# A minibinder against a cyclophilin TM1367-like protein

The target was a cyclophilin TM1367-like domain-containing protein from Thermoplasmata, or possibly one domain of it: MDILCDVDGGISLKIRVREDATPTTEALLSALPFEGCASRWGDEVYFGAPFHTLLEEDARADMDVGEVAYWPDGDALALFFGKTPASIDDRPRAYSKCNVVGRMVSDPTILGAVRPGTRIRLSRL

The starting design was a helical minibinder of 78 residues: NKEEKEREKLREVVREAAKRLFENPEEDPEEIFKEYVKELEARLSKKTFALLRLELVNLAMSKTLEEALEIIEEKYFN

In silico complex, binder last:
């Protein structure tokens, strides 16, 4: 299932939610639509999620460019598009383990233009 | 009074944790913050402390300690 990510300033992305349902993907889809205020953490954009789930069996901190994950510690969704302050090489790395919920189908490097404080909205297509 | 003393204590602990982080760039931030979990989670909440840790790491990449402390003061103590 694809969902729409709109960022003020003309950025729009499609996110493909992982096909194998998890408590986190179910919570995400049930909460749509919702808005958040974007924050930057290197080449990561994150924003608050209006739900809480626990770490899942396949949670990890090492990410690929384009992955979207939920961070239980801060109840945030994160869009990874490059190196973060936690990276040990050129790959994205979350601060701590996150539940992966999907991937950006659109080119994630357009997120480089997102400034802190920008409104971000997730919705069903 | 006691409420003012507790708020000042919280401010001092947050400032100490930030100083440790800024002065020890080779240490894993999670190891530094472990020493402050008991005090800061109780006073801030688990979620707020988690977000504070993420923000402090970010500030350490781009700001001086003094600039970071001003930002934290305005956000968490105003």
């Amino acid at each position: 299932m694809d969902i729409l990510c709109d960022v003020d300033g003309g950025i729009s992305l499609k996110i493909r939610v992982r096909e194998d349902a998890t408590p986190t993907t179910e919570a995400l889809l049930s909460a749509l639509p919702f808005e958040g205020c974007a924050s930057r953490w290197g080449d990561e954009v994150y924003f608050g999620a209006p739900f809480h789930t626990l770490l899942e069996e396949d949670a990890r901190a090492d990410m690929d460019v384009g992955e979207v994950a939920y961070w239980p510690d801060g109840d945030a969704l994160a869009l990874f598009f490059g190196k973060t302050p936690a990276s040990i090489d050129d790959r994205p790395r979350a601060y701590s383990k996150c539940n992966v919920v999907g991937r950006m189908v659109s080119d994630p490097t357009i997120l480089g233009a997102v400034r802190p404080g920008t409104r971000i909205r997730l919705s069903r297509l | 009074n006691k409420e003012e003393k507790e708020r000042e204590k919280l401010r001092e602990v947050v400032r100490e944790a930030a100083k440790r982080l800024f002065e020890n760039p080779e240490e894993d931030p999670e190891e530094i913050f472990k020493e402050y979990v008991k005090e800061l989670e109780a006073r801030l909440s688990k979620k707020t402390f988690a977000l504070l840790r993420l923000e402090l790491v970010n500030l350490a990449m781009s700001k001086t300690l003094e600039e970071a402390l001003e930002i934290i003061e305005e956000k968490y103590f105003n």

Let us look at the site. The target offered four aromatic side chains, Trp41, Tyr46 and Trp71 on strands and Tyr95 on a loop, along with Arg40, Asp73, Gly74 and Pro85. The binder met them mainly with helix 3, helped by helix 2. All structures and effects on binding here were computed, not measured.

## The face of helix 3

We begin with Asn58 to Phe, in helix 3. The asparagine hydrogen-bonded to the backbone of target Arg40 and rested against target Trp41. With this change, predicted binding was reduced. The binder had no reliable placement, so we can only infer that the phenyl ring did not repay the loss of that bond.

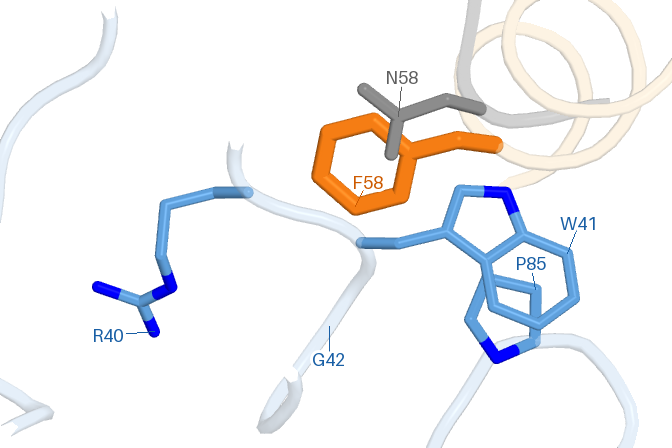
Asn58 to Phe, with the old side chain gray, the new one orange, and target Arg40, Trp41, Gly42 and Pro85 blue. Only one of the repeated predictions is pictured each time, with dashes for its possible hydrogen bonds; only those that persist from model to model count as bonds in the text.

The next variant paired Arg53 to Lys with Leu54 to Ala. Arg53 lay against target Tyr95 and hydrogen-bonded to it. Leu54 touched all four target aromatics and made a backbone hydrogen bond to target Trp41. Together, the changes impaired modelled binding, and no clear pose emerged. Alanine probably left a hollow among the rings, though the lysine may have contributed.

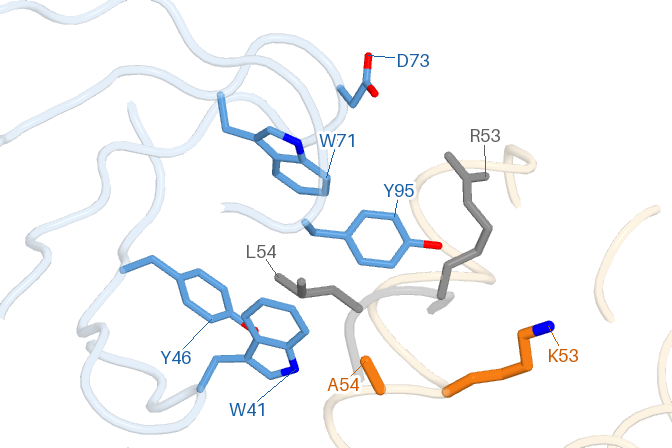
Arg53 to Lys and Leu54 to Ala, with target Trp41, Tyr46, Trp71 and Tyr95.

Then came Leu51 to Arg, where the leucine lay against target Gly74. This was predicted to be detrimental, and the docking became uncertain. Glycine lets a neighbor come close to the backbone, perhaps leaving too little room and water for a long, charged side chain.

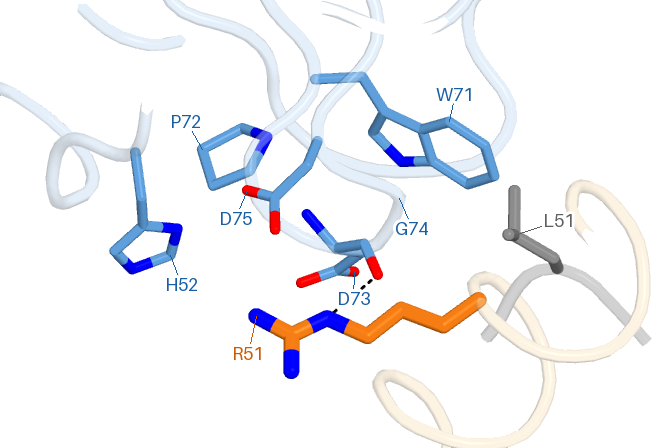
Leu51 to Arg, near target Trp71, Asp73, Gly74 and Asp75.

Now consider Leu54 to Tyr with Asn58 to Met, replacing both the leucine among the target's rings and the partner of target Arg40. The complex was expected to form less readily. Its geometry was unresolved, and either change could have been responsible.

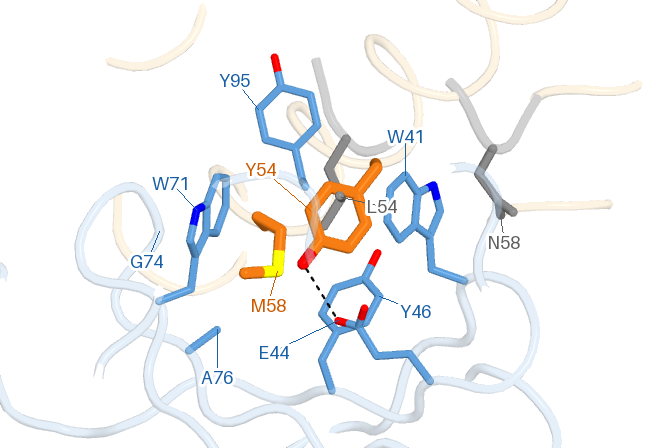
Leu54 to Tyr and Asn58 to Met, with target Trp41, Tyr46, Trp71 and Tyr95.

What about Leu54 to Tyr alone, among those same rings? Predicted affinity was lower than the baseline's, again without a settled pose. So tyrosine sufficed to do harm, plausibly by crowding a space that suited leucine.

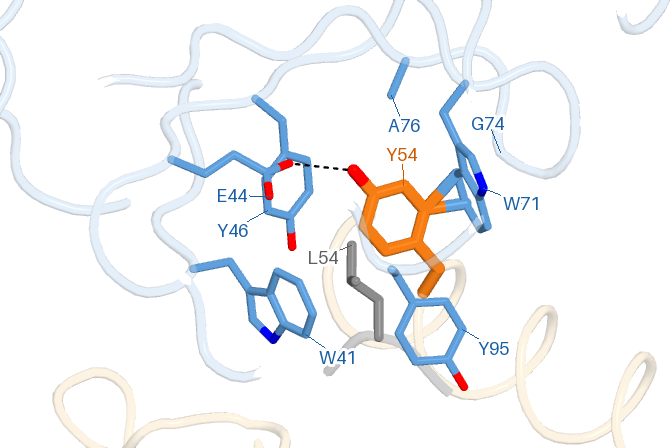
Leu54 to Tyr, with target Trp41, Glu44, Tyr46, Trp71 and Tyr95.

## The aromatic cluster and the helices behind it

Tyr76 to Phe altered a helix 4 residue that had no lasting contact with the target. With it applied, computed binding was enhanced, and this variant became the baseline. Phe76 also stayed off the interface, but binder Val57 gained contact with target Tyr95 while binder Leu51 left target Gly74. Removing the hydroxyl may have adjusted how the helices sat together.

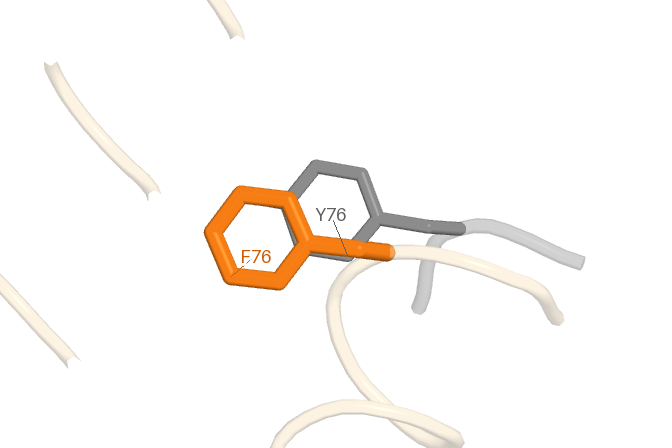
Tyr76 to Phe, with no target residue near enough to draw.

Next, Glu31 to Asp came with Arg53 to Gln. Glu31, in helix 2, had no regular target partner, whereas Arg53 bonded to target Tyr95. The pair improved predicted binding, and both were kept. Asp31 stayed clear, and Gln53 preserved both the hydrogen bond and the packing. Meanwhile, target Tyr95 lost its bond to binder Glu30 and its contact with binder Val57. These contacts do not explain the gain.

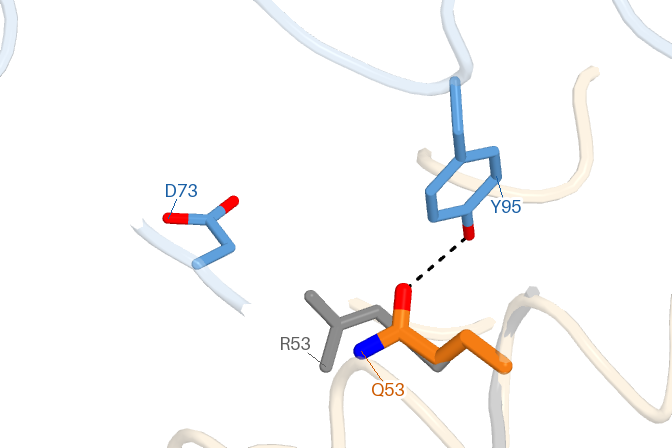
Arg53 to Gln, beside target Asp73 and Tyr95.

Leu54 to Phe takes us back to the leucine amid the four target aromatics. It was predicted to be strongly detrimental, leaving no dependable pose. Phenylalanine lacks tyrosine's hydroxyl, so the bulky, rigid ring looked like their shared problem.

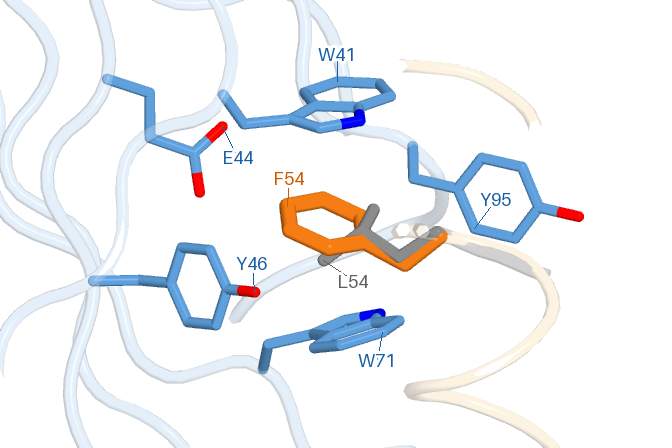
Leu54 to Phe, among target Trp41, Tyr46, Trp71 and Tyr95.

Leu44 to Met replaced a helix 2 residue without persistent target contacts. In the prediction, the complex formed about as readily, and the baseline stood. Methionine did not engage the target either, and presumably served as a similar nonpolar filler.

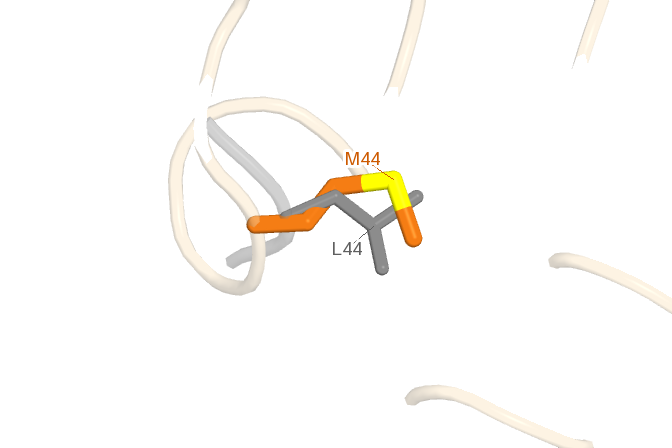
Leu44 to Met, with no target residue within drawing range.

Lys46 to Arg and Ala50 to Leu came together in helix 3. Lys46 grazed target Asp73, and Ala50 sat against target Trp71 and Asp73. Modelled affinity was lower than the baseline's. Arg46 still only grazed, while Leu50 additionally reached target Tyr95. Binder Val57 met target Pro85, and binder Lys47 lost target Gly74. The larger leucine may have shifted the helix, but it was not tested alone.

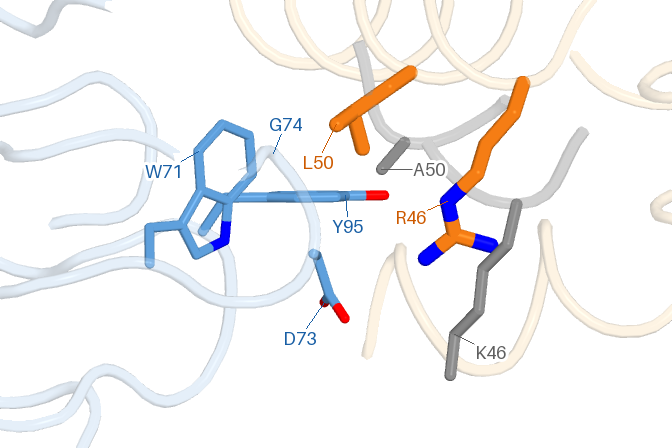
Lys46 to Arg and Ala50 to Leu, with target Trp71, Asp73, Gly74 and Tyr95.

Leu54 to Asp put a carboxylate where leucine had met the target's rings. With this change, expected binding was greatly reduced, and no convincing arrangement was found. Stripping water from a charge is costly, and these aromatics probably offered little in return.

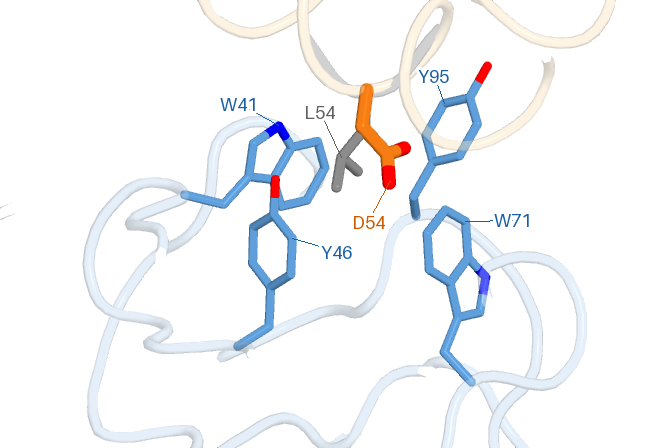
Leu54 to Asp, laid onto the earlier pose, with target Trp41, Tyr46, Trp71 and Tyr95.

## Around target Tyr95 and Trp41

Glu30 to Arg reversed the charge of a helix 2 residue that by now only brushed target Tyr95 and Ser96. It improved computed binding and joined the baseline. Arg30 lay against target Tyr95, although close to the like charge of target Arg93. Contact with the ring apparently outweighed any repulsion.

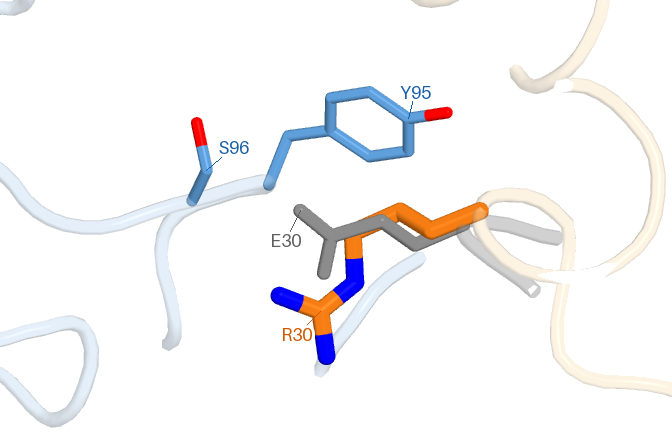
Glu30 to Arg, beside target Tyr95 and Ser96.

Take Leu54 to Ser with Asn58 to Ile. Leu54 still occupied the aromatic cluster, while Asn58 now touched only target Trp41. The pair was predicted to be highly detrimental, and the binder's position was undetermined. A small, polar serine would probably fill the cluster poorly, though isoleucine's share is unknown.

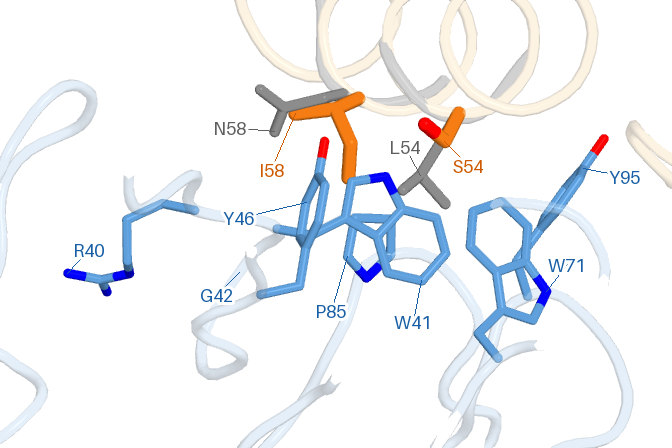
Leu54 to Ser and Asn58 to Ile, overlaid on the earlier pose, with target Arg40, Trp41, Tyr46 and Trp71.

Another variant combined Phe33 to Trp, in helix 2, with Glu55 to Val, in helix 3. Phe33 skimmed target Tyr95, and Glu55 had no stable target contact. The modelled complex formed far less readily. With no trustworthy pose, the contacts cannot tell us why.

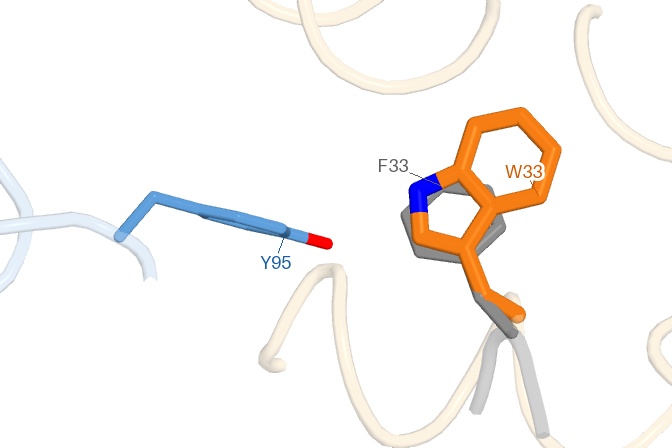
Phe33 to Trp, near target Tyr95.

Ala50 to Tyr with Leu54 to Trp changed the alanine beside target Trp71 and Asp73, and the leucine one turn along in the cluster. Predicted affinity fell far below the baseline's, with no well-defined docking. Two large rings probably demanded more room than this surface allowed.

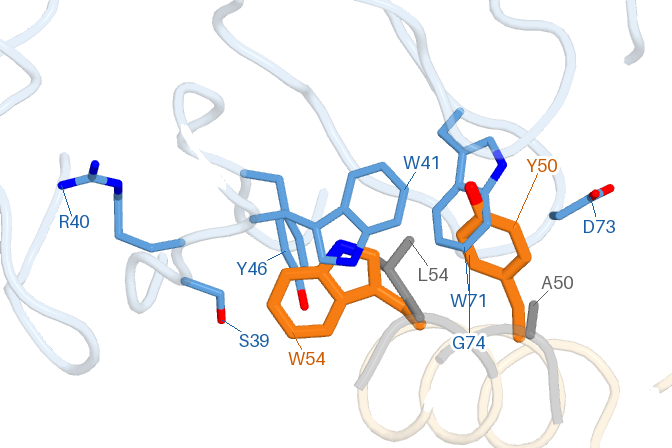
Ala50 to Tyr and Leu54 to Trp, superimposed on the earlier pose, with target Trp41, Tyr46, Trp71 and Asp73.

Then Val14 to Thr came with Asn58 to Trp. Val14, in helix 1, lay off the interface, and Asn58 touched target Trp41. With both applied, predicted binding was enhanced, and both were carried forward. Thr14 made no lasting target contact, while Trp58 spanned target Trp41, Gly42 and Pro85. That broader contact is the likelier cause, though neither change was isolated. Recall that phenylalanine fared worse here: its ring was smaller, and it replaced an asparagine still bonded to target Arg40.

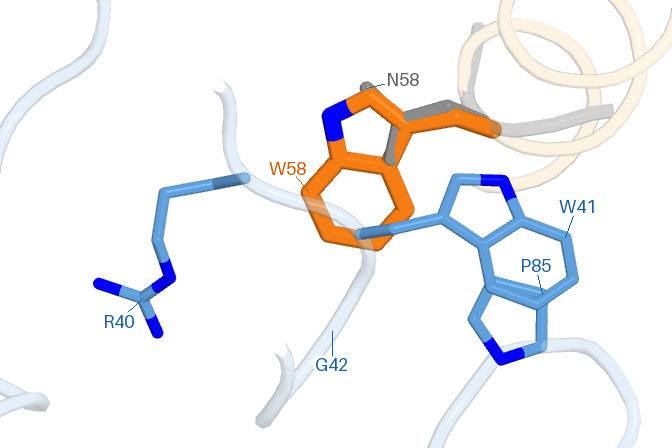
Asn58 to Trp, with target Arg40, Trp41, Gly42 and Pro85.

Gln53 to Phe replaced the glutamine that touched and hydrogen-bonded to target Tyr95. It severely impaired modelled binding. Phe53 kept the contact but not the bond, and binder Leu51, which had returned to target Gly74, left it again. This position seemed to need a polar partner for the tyrosine.

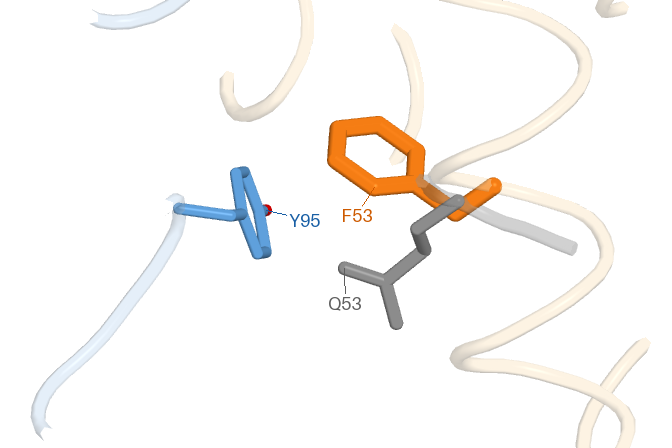
Gln53 to Phe, beside target Tyr95.

Phe33 to Tyr was paired with Ala50 to Val. Phe33 lightly touched target Tyr95, and Ala50 met target Trp71 and Asp73. The pair was predicted to be very detrimental, and no secure placement remained. Crowding at position 50 would fit every variant tried there, but both variants altering Phe33 also fared badly.

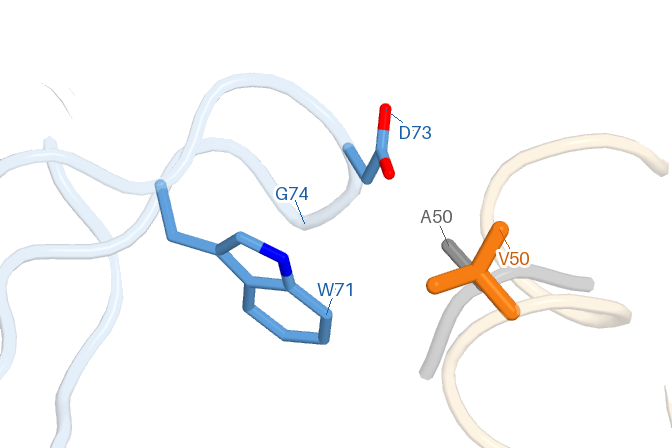
Ala50 to Val, with target Trp71, Asp73 and Gly74.

## The whole interface

The best design carried Val14 to Thr, Glu30 to Arg, Glu31 to Asp, Arg53 to Gln, Asn58 to Trp and Tyr76 to Phe, and was predicted to bind far better than the start: NKEEKEREKLREVTREAAKRLFENPEEDPRDIFKEYVKELEARLSKKTFALLQLELVWLAMSKTLEEALEIIEEKFFN

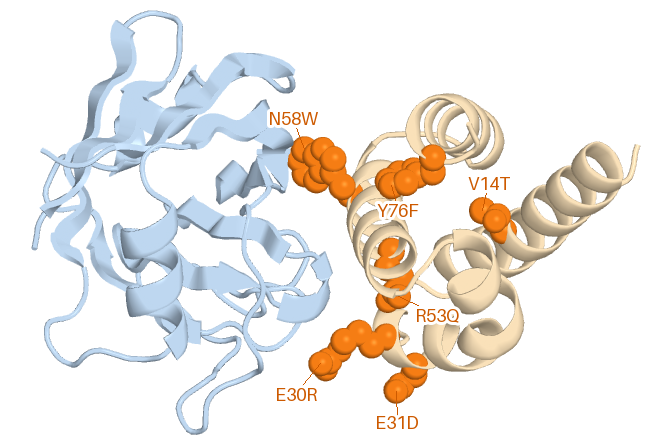
The final complex, target pale blue and binder pale orange, with side chains differing from the start as orange spheres.

So what did this target want? Above all, the predictions favored leucine at binder position 54, a medium-sized aliphatic side chain among target Trp41, Tyr46, Trp71 and Tyr95. Every variant with a smaller, charged or aromatic residue there did worse.

Around it, they favored hydrogen-bonding Gln53 and long Arg30 against target Tyr95, and broad Trp58 across target Trp41, Gly42 and Pro85, although Gln53 and Trp58 each arrived with a second change. Binder Lys47, Ala50, Leu51, Val57 and Met61 completed the interface, and Phe76 helped from outside it.

The predictions argued against arginine at binder position 51 and phenylalanine at 53. More tentatively, since only paired changes tested it, they favored leaving Phe33 alone and keeping position 50 as small as alanine.